User: What surface does this antibody cover on its target, a Sel1 repeat family protein from Bacteroidales?

Target: MTMKHEELPDYGPRDIDDEYFQEIYRADRVLARAEKGDLEAMYEMGLRFYFGEGRRENYRLALKYFLKPADEGNACAQYYVGSIYETGETENEKEFRGVKQNPEEAALWFAKAAALGNEDAAKALERLREAGLVSSEK

Starting antibody: VH: QVQLQQPGAELVKPGASVKLSCKASGYTSTAYLIHWVKQRPGRGLEWIGRIYQFDGRTAYNEKFKSKATLQVDKPSSTAYMQLSSLTSEDSAVYYCARQERPGGNGEMYWGQGTTLTVSS VL: QAVVTQESALTTSPGETVTLTCRSSTGADLTGINVNWVQEKPDHLFTGLIGGTSNRTPGVPARFSGSLIGDKAALTITGGQTEDEAIYFCALWYGEQRVFGGGTKLTVL

Computed backbone of the complex, before any changes:
């Protein structure tokens, strides 16, 4: 790790027992690696923002962290990017944490993951086509 | 309707291992994870761990790291928890709970639980 | 692990608003932590009510709402119903770890 100490965020209470702080510091180390472009750490940060693990869920940040692994051929990341665009924003409290629904973009990412053998992405692509949310290949 | 199917009961002997199942049905398939939870009378709920259904990534409660092993079988949409070296302290009801993407809400779907009895 | 504290029991009446609370035993700030609420009814019937601190699970009545104020998470039942008599658990999510509270038994008289 080459990051200086002052770059680590200050998470949660400082008075909690060592087990709690160990979880917070582990999350900080993953974030620091992701900020340096470590693809596995970026994928993990994407998952944490997508599922709200150690962070409040934030689909814009999940997308930010998933995109580079997805561009580099991580089929799992491609599937999650597709899922974010398929579901998109809700009309309610999640606008600031969501991404506008975009079935066409979702289909593009699902197609990339399916081409790499991701069966769930292939099913998702068919679901979008059958619902009429994206054009078929004709 | 989304449902998680667990066996109702398991009876096993001390020292044995058991593999508890959690089969998802009625799902149209989204990215999700499965939590496992232990319930004993008077002891509340204990989180055992969780597994990402999609890629099998796991996280465990420290107390259960040497007791439980989580697995998924994607073709059957089934998650498994193996409990090893069973003792009477392992007698409990064990639940699985599916967490979907937060836009669809966290632990929306709970199984009905498996009652595990460890008895000589 | 941190201990998570809930009221052991609360009583309300039909039509009344009741608020259940959930906090870390150390008074930790819950900002940035996901809080889940689950309902247990007789015969071990568990229903997820709230995920991500404030996100109502689809199909859960609108009278249930979740919020976060400093060192407490709150489940508010606005206009409680007799069928809301149950045990309510919160769970605090610390990184990849999850800690359940002891549960609040809600009685509706």
């Amino acid at each position: 790790m080459t990051m200086k100490h002052e770059e680590l965020p200050d998470y949660g209470p400082r008075d909690i027992d060592d087990e709690y702080f160990q979880e917070i510091y582990r999350a900080d180390r993953v974030l620091a690696r992701a900020e340096k472009g470590d693809l596995e750490a970026m994928y993990e940060m994407g998952l944490r923002f997508y599922f709200g693990e150690g962070r409040r869920e934030n689909y814009r940040l999940a997308l930010k962290y998933f995109l580079k692994p997805a561009d580099e051929g991580n089929a799992c990341a491609q599937y999650y990017v597709g899922s974010i665009y398929e579901t998109g924003e809700t009309e309610n409290e999640k606008e600031f944490r969501g991404v506008k629904q975009n079935p066409e973009e979702a289909a593009l990412w699902f197609a990339k993951a399916a081409a790499l053998g991701n069966e769930d992405a292939a099913k998702a692509l068919e679901r979008l086509r059958e619902a009429g949310l994206v054009s078929s290949e004709k | 309707q989304v449902q998680l199917q667990q066996p109702g009961a398991e009876l096993v002997k001390p020292g044995a291992s058991v593999k508890l199942s959690c089969k998802a049905s009625g799902y149209t398939s989204t990215a999700y994870l499965i939590h496992w939870v232990k319930q004993r009378p008077g002891r509340g709920l204990e989180w055992i761990g969780r597994i990402y259904q999609f890629d099998g990534r796991t996280a465990y409660n420290e107390k259960f790291k040497s007791k439980a092993t989580l697995q998924v079988d994607k073709p059957s949409s089934t998650a498994y928890m193996q409990l090893s070296s069973l003792t009477s302290e392992d007698s409990a009801v064990y639940y699985c709970a599916r967490q979907e993407r937060p836009g669809g809400n966290g632990e929306m779907y709970w199984g009905q639980g498996t009652t595990l009895t460890v008895s000589s | 692990q941190a201990v998570v504290t809930q009221e052991s029991a609360l009583t309300t009446s039909p039509g009344e608003t009741v608020t259940l609370t959930c906090r870390s035993s150390t008074g930790a700030d819950l900002t940035g932590i996901n809080v889940n609420w689950v309902q247990e009814k007789p015969d071990h019937l568990f229903t997820g009510l709230i995920g991500g601190t404030s996100n109502r699970t689809p199909g859960v009545p609108a009278r249930f709402s979740g919020s976060l104020i400093g060192d407490k998470a709150a489940l508010t039942i606005t206009g409680g119903q007799t069928e809301d008599e149950a045990i309510y658990f919160c769970a605090l999510w610390y990184g990849e770890q999850r800690v359940f509270g002891g549960g609040t038994k809600l009685t509706v008289l």

Advisor: It covers a mostly helical surface rich in tyrosines and charged residues, plus the loop from Gly52 to Glu57. Numbering runs sequentially along each chain. All structures and outcomes here are computed predictions, not laboratory measurements. Each candidate is compared with the template, the best design so far.

User: What does heavy-chain R50E do in CDR-H2?

Advisor: It is predicted to bind far worse. Heavy-chain Arg50 forms a salt bridge with target Glu53, and with glutamate in its place the antibody has no reliable modelled pose. Turning attraction into repulsion is the likely cause.

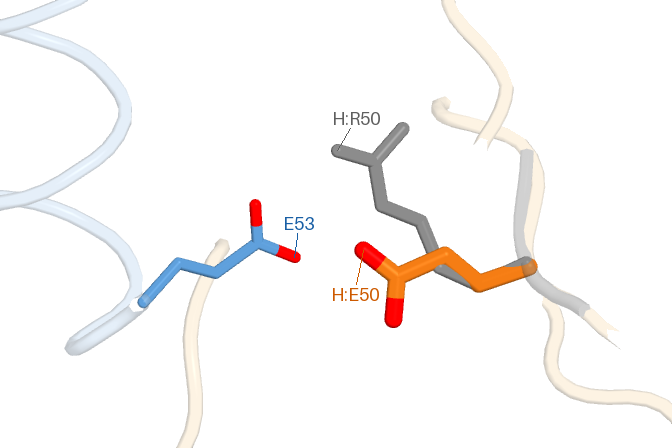
Heavy-chain R50E laid onto the earlier pose near target Glu53, with the old side chain gray, the new one orange and target residues blue. Only one of the repeated predictions is pictured each time, with dashes for its possible hydrogen bonds; the text counts only contacts that most of the models share.

User: And light-chain Y94N, in CDR-L3?

Advisor: Predicted binding is weaker. Light-chain Tyr94 rests against target Tyr20, which the smaller, polar asparagine only grazes. The pose moves, and the heavy chain loses packing against target Phe51, Tyr79 and Thr87. The broad ring probably helps seat the whole antibody.

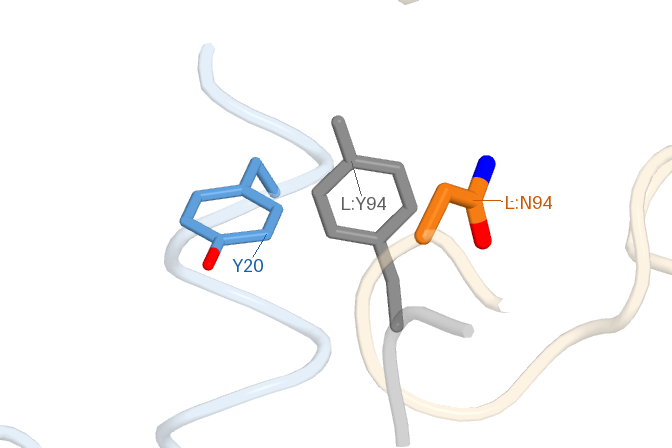
Light-chain Y94N beside target Tyr20.

User: How does light-chain S54G fare in CDR-L2?

Advisor: It ranks about level, so the template stays. Neither serine nor glycine keeps a steady contact with the target. Heavy-chain Pro102 loses its packing on target Phe51, at no apparent cost.

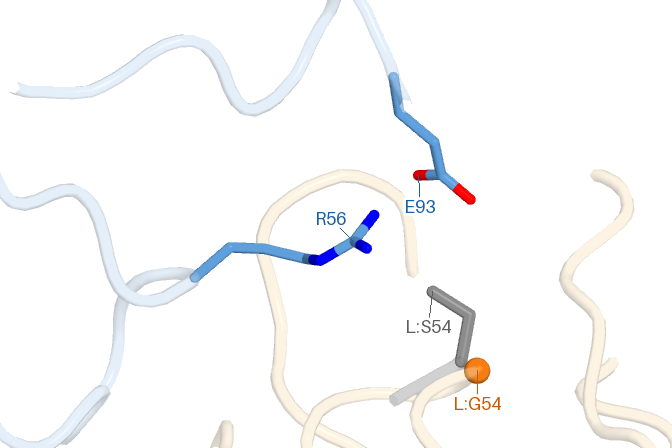
Light-chain S54G with target Arg56 and Glu93.

User: What about heavy-chain G103Y, in CDR-H3?

Advisor: Predicted binding is essentially unchanged. The glycine brushes target Tyr59, while the tyrosine finds no lasting partner. In a shifted pose, heavy-chain Thr30 meets target Asp120 and light-chain Glu96 pairs with target Arg48, but light-chain Glu96 and Gln97 lose contacts with target Glu23. These gains and losses may cancel.

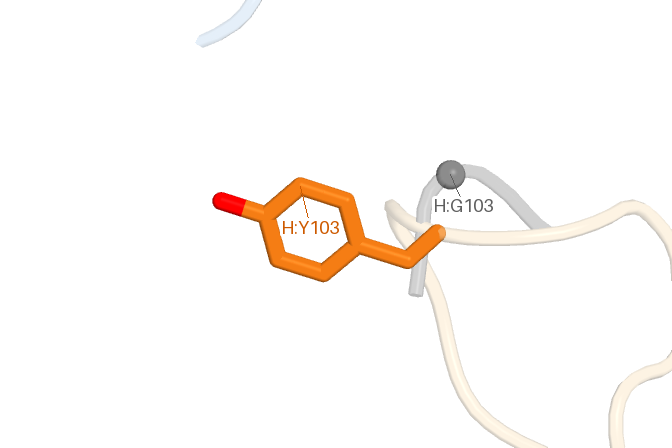
Heavy-chain G103Y, with the old binder laid onto the new pose and no target residue near enough to draw.

User: Does light-chain G52Q, in CDR-L2, make a difference?

Advisor: The candidate ranks much like the template and is not kept. The glycine only skims target Arg56 and Glu57, whereas glutamine adds a backbone hydrogen bond with Arg56 and lies against Glu57. The contacts do not explain why this brings no gain.

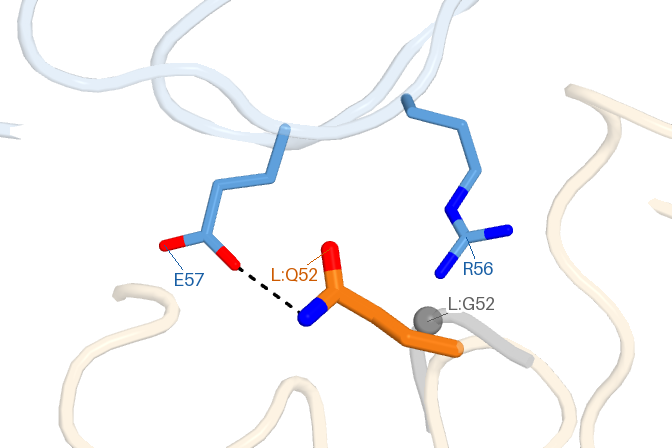
Light-chain G52Q beside target Arg56 and Glu57.

User: What happens with heavy-chain R57A in CDR-H2?

Advisor: It is predicted to destabilize the complex. Heavy-chain Arg57 makes a salt bridge with target Glu40 and leans on target Tyr43, and alanine does neither. As the pose shifts, heavy-chain Asp55 loses its hydrogen bond to Tyr43, and CDR-H3 loses packing on target Phe51 and Thr87. Arginine's charge and reach may both matter.

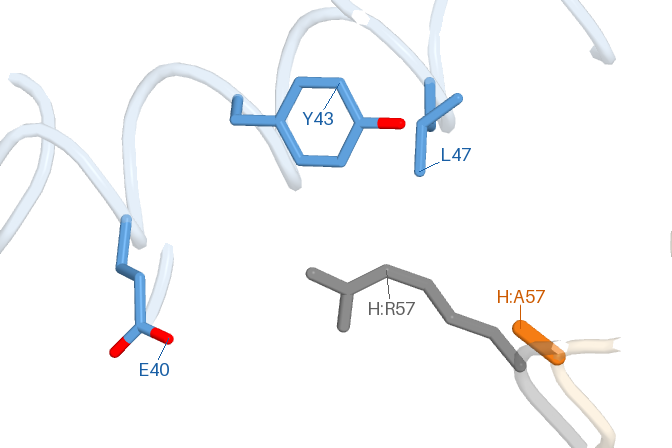
Heavy-chain R57A with target Glu40, Tyr43 and Leu47.

User: How about light-chain G32E, in CDR-L1?

Advisor: This change is predicted to boost binding, and the candidate becomes the template. The glycine makes only glancing contact with target Gly54, Arg55 and Arg56. With glutamate, a hydrogen bond forms between its backbone and that of Arg56. No salt bridge appears, so the benefit may come from steadying CDR-L1, since glutamate allows less backbone flexibility than glycine.

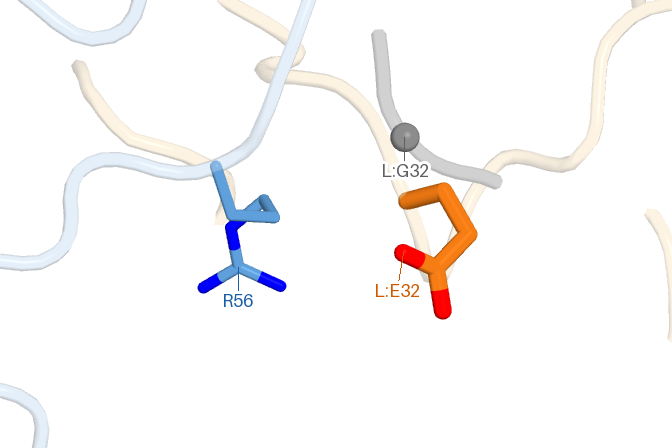
Light-chain G32E beside target Arg56.

User: What does heavy-chain F54L do in CDR-H2?

Advisor: The candidate ranks higher and becomes the template, now carrying both changes. In the preceding template, heavy-chain Phe54 packs only against target Cys76, while leucine also nestles against Tyr79, Tyr80 and Asp120. Heavy-chain Thr30 gains a backbone hydrogen bond with target Tyr79, and heavy-chain Asp55 settles against target Tyr43. A smaller, branched hydrophobic side chain seems to fit here better than a rigid ring.

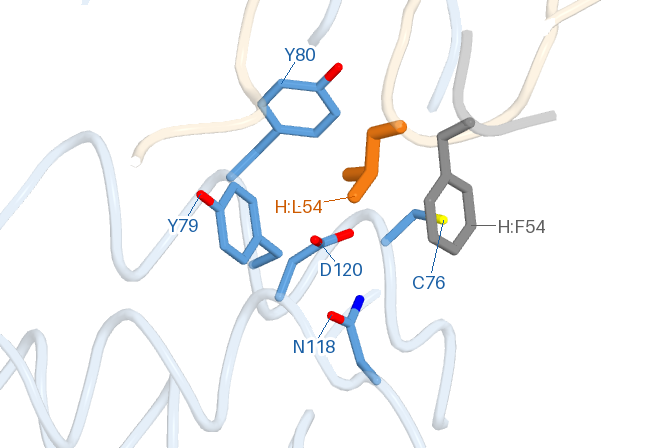
Heavy-chain F54L among target Cys76, Tyr79, Tyr80, Asn118 and Asp120.

User: And light-chain T26S, in CDR-L1?

Advisor: It is predicted to bind about as well, leaving the template in place. The threonine has no steady partner, and serine reaches target Tyr20. Heavy-chain Arg101 meanwhile comes off target Thr87, which may offset that gain.

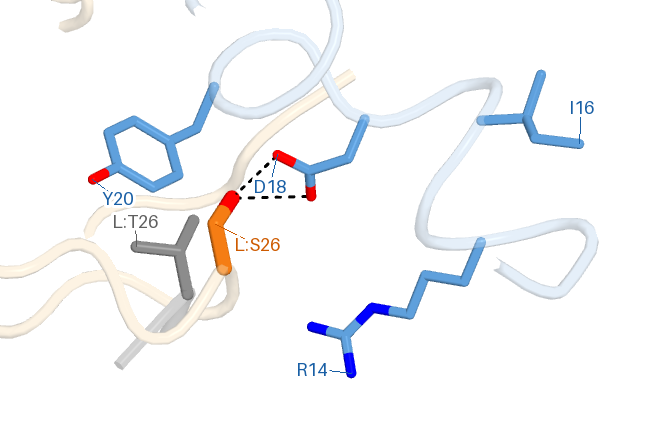
Light-chain T26S with target Arg14, Ile16, Asp18 and Tyr20.

User: What about light-chain T31S, in the same loop?

Advisor: The ranking hardly moves. Both residues merely brush target Arg56, so threonine's methyl group seems dispensable. Heavy-chain Asp55 loses its packing on target Tyr43 and light-chain Glu96 its salt bridge with target Arg26, without evident penalty.

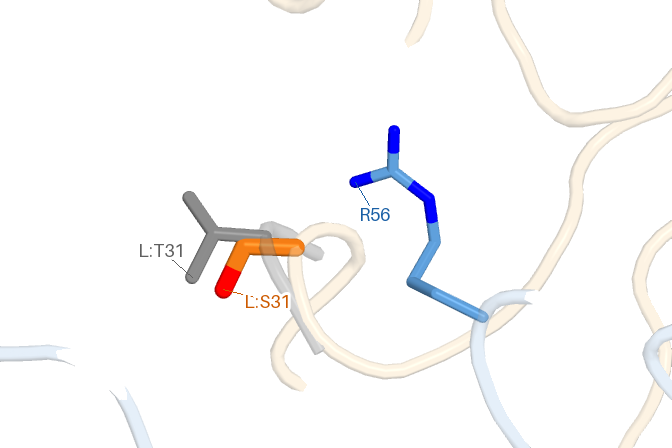
Light-chain T31S near target Arg56.

User: How does light-chain T53E do in CDR-L2?

Advisor: Predicted binding stays about the same, and the change is not kept. Glutamate turns threonine's faint contact with target Arg56 into a salt bridge, and light-chain Asn34 gains packing on target Gly52. Charge pairs at an interface's edge often add little because water competes for them, which may apply here.

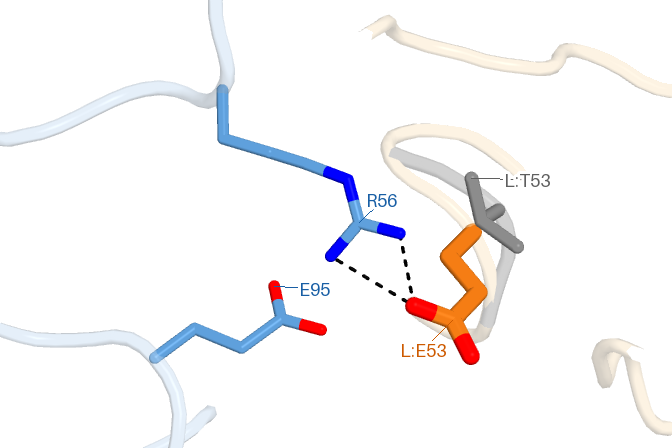
Light-chain T53E with target Arg56 and Glu95.

User: And light-chain L30F, in CDR-L1?

Advisor: It ranks alongside the template without replacing it. Leucine and phenylalanine both just graze target Arg56, so the ring apparently finds no extra surface to cover.

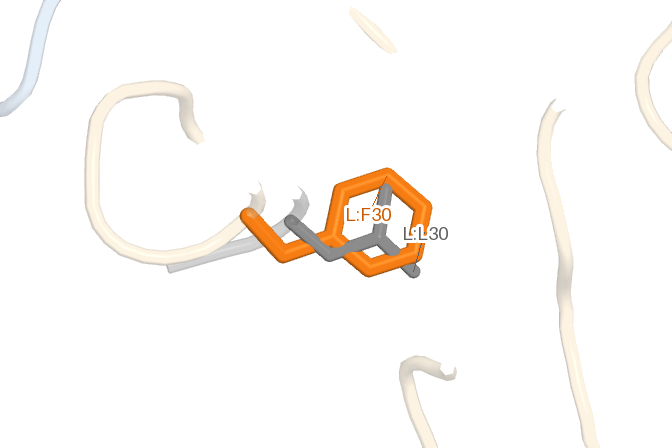
Light-chain L30F, with no target residue near enough to draw.

User: What follows from heavy-chain L33Y in CDR-H1?

Advisor: It is predicted to diminish binding sharply. Tyrosine packs against target Phe51 as leucine does, but the pose shifts. Heavy-chain Thr30 loses contacts with target Tyr79 and Asp120, and heavy-chain Ala31 leaves target Tyr50. The bulkier ring probably pushes the loop out of place.

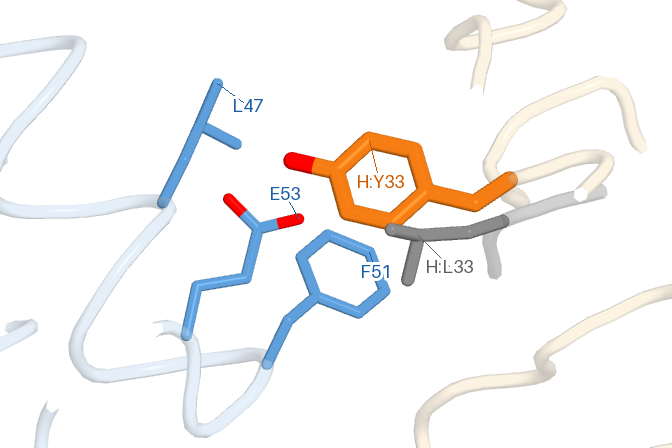
Heavy-chain L33Y with target Leu47, Phe51 and Glu53.

User: What about heavy-chain A31H, also in CDR-H1?

Advisor: This candidate ranks lower. Alanine sits against target Tyr50 and Tyr80, while histidine packs on Tyr50 and Tyr79 and hydrogen-bonds to both and to Ser83. However, heavy-chain Thr30 loses its hydrogen bonds with target Tyr79 and Asp120, and heavy-chain Arg101 comes off Tyr50. Histidine appears to make its contacts at its neighbours' expense.

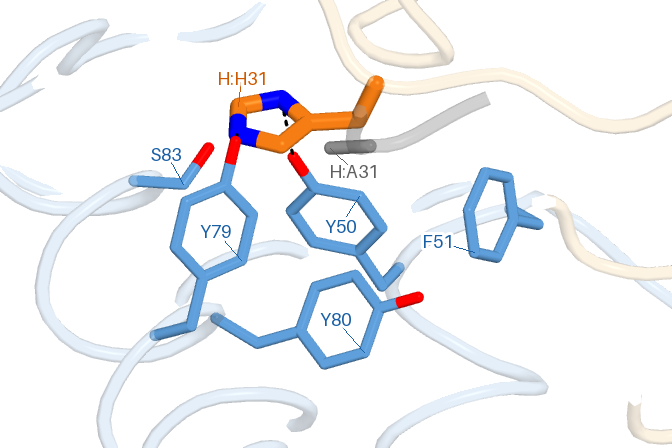
Heavy-chain A31H among target Tyr50, Phe51, Tyr79, Tyr80 and Ser83.

User: Which design comes out best overall?

Advisor: The one carrying light-chain G32E and heavy-chain F54L. It is predicted to bind far better than the start, with a confidently modelled interface, although the backbone bond first seen at light-chain Glu32 is not among its final contacts.

Final antibody: VH: QVQLQQPGAELVKPGASVKLSCKASGYTSTAYLIHWVKQRPGRGLEWIGRIYQLDGRTAYNEKFKSKATLQVDKPSSTAYMQLSSLTSEDSAVYYCARQERPGGNGEMYWGQGTTLTVSS VL: QAVVTQESALTTSPGETVTLTCRSSTGADLTEINVNWVQEKPDHLFTGLIGGTSNRTPGVPARFSGSLIGDKAALTITGGQTEDEAIYFCALWYGEQRVFGGGTKLTVL

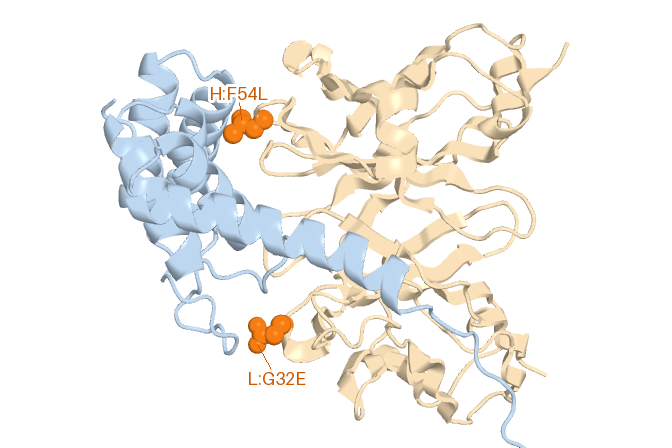
The final complex, with the target pale blue, the binder pale orange and the changed side chains as orange spheres.

User: So what does this target want from a binder?

Advisor: The predictions favor arginines at heavy-chain 50 and 57, facing target Glu53 and Glu40, and an aromatic ring at light-chain 94 against target Tyr20. On the target's aromatic patch they favor compact heavy-chain side chains: alanine at 31 against Tyr50 and Tyr80, leucine at 33 against Phe51, and leucine at 54 beside Cys76, Tyr79 and Tyr80. Glutamate is preferred to glycine at light-chain 32, near target Arg56.

They argue against a negative charge at heavy-chain 50, added bulk at heavy-chain 31 or 33, and trimming heavy-chain Arg57 or light-chain Tyr94. Extra contacts from CDR-L2 bring no predicted gain.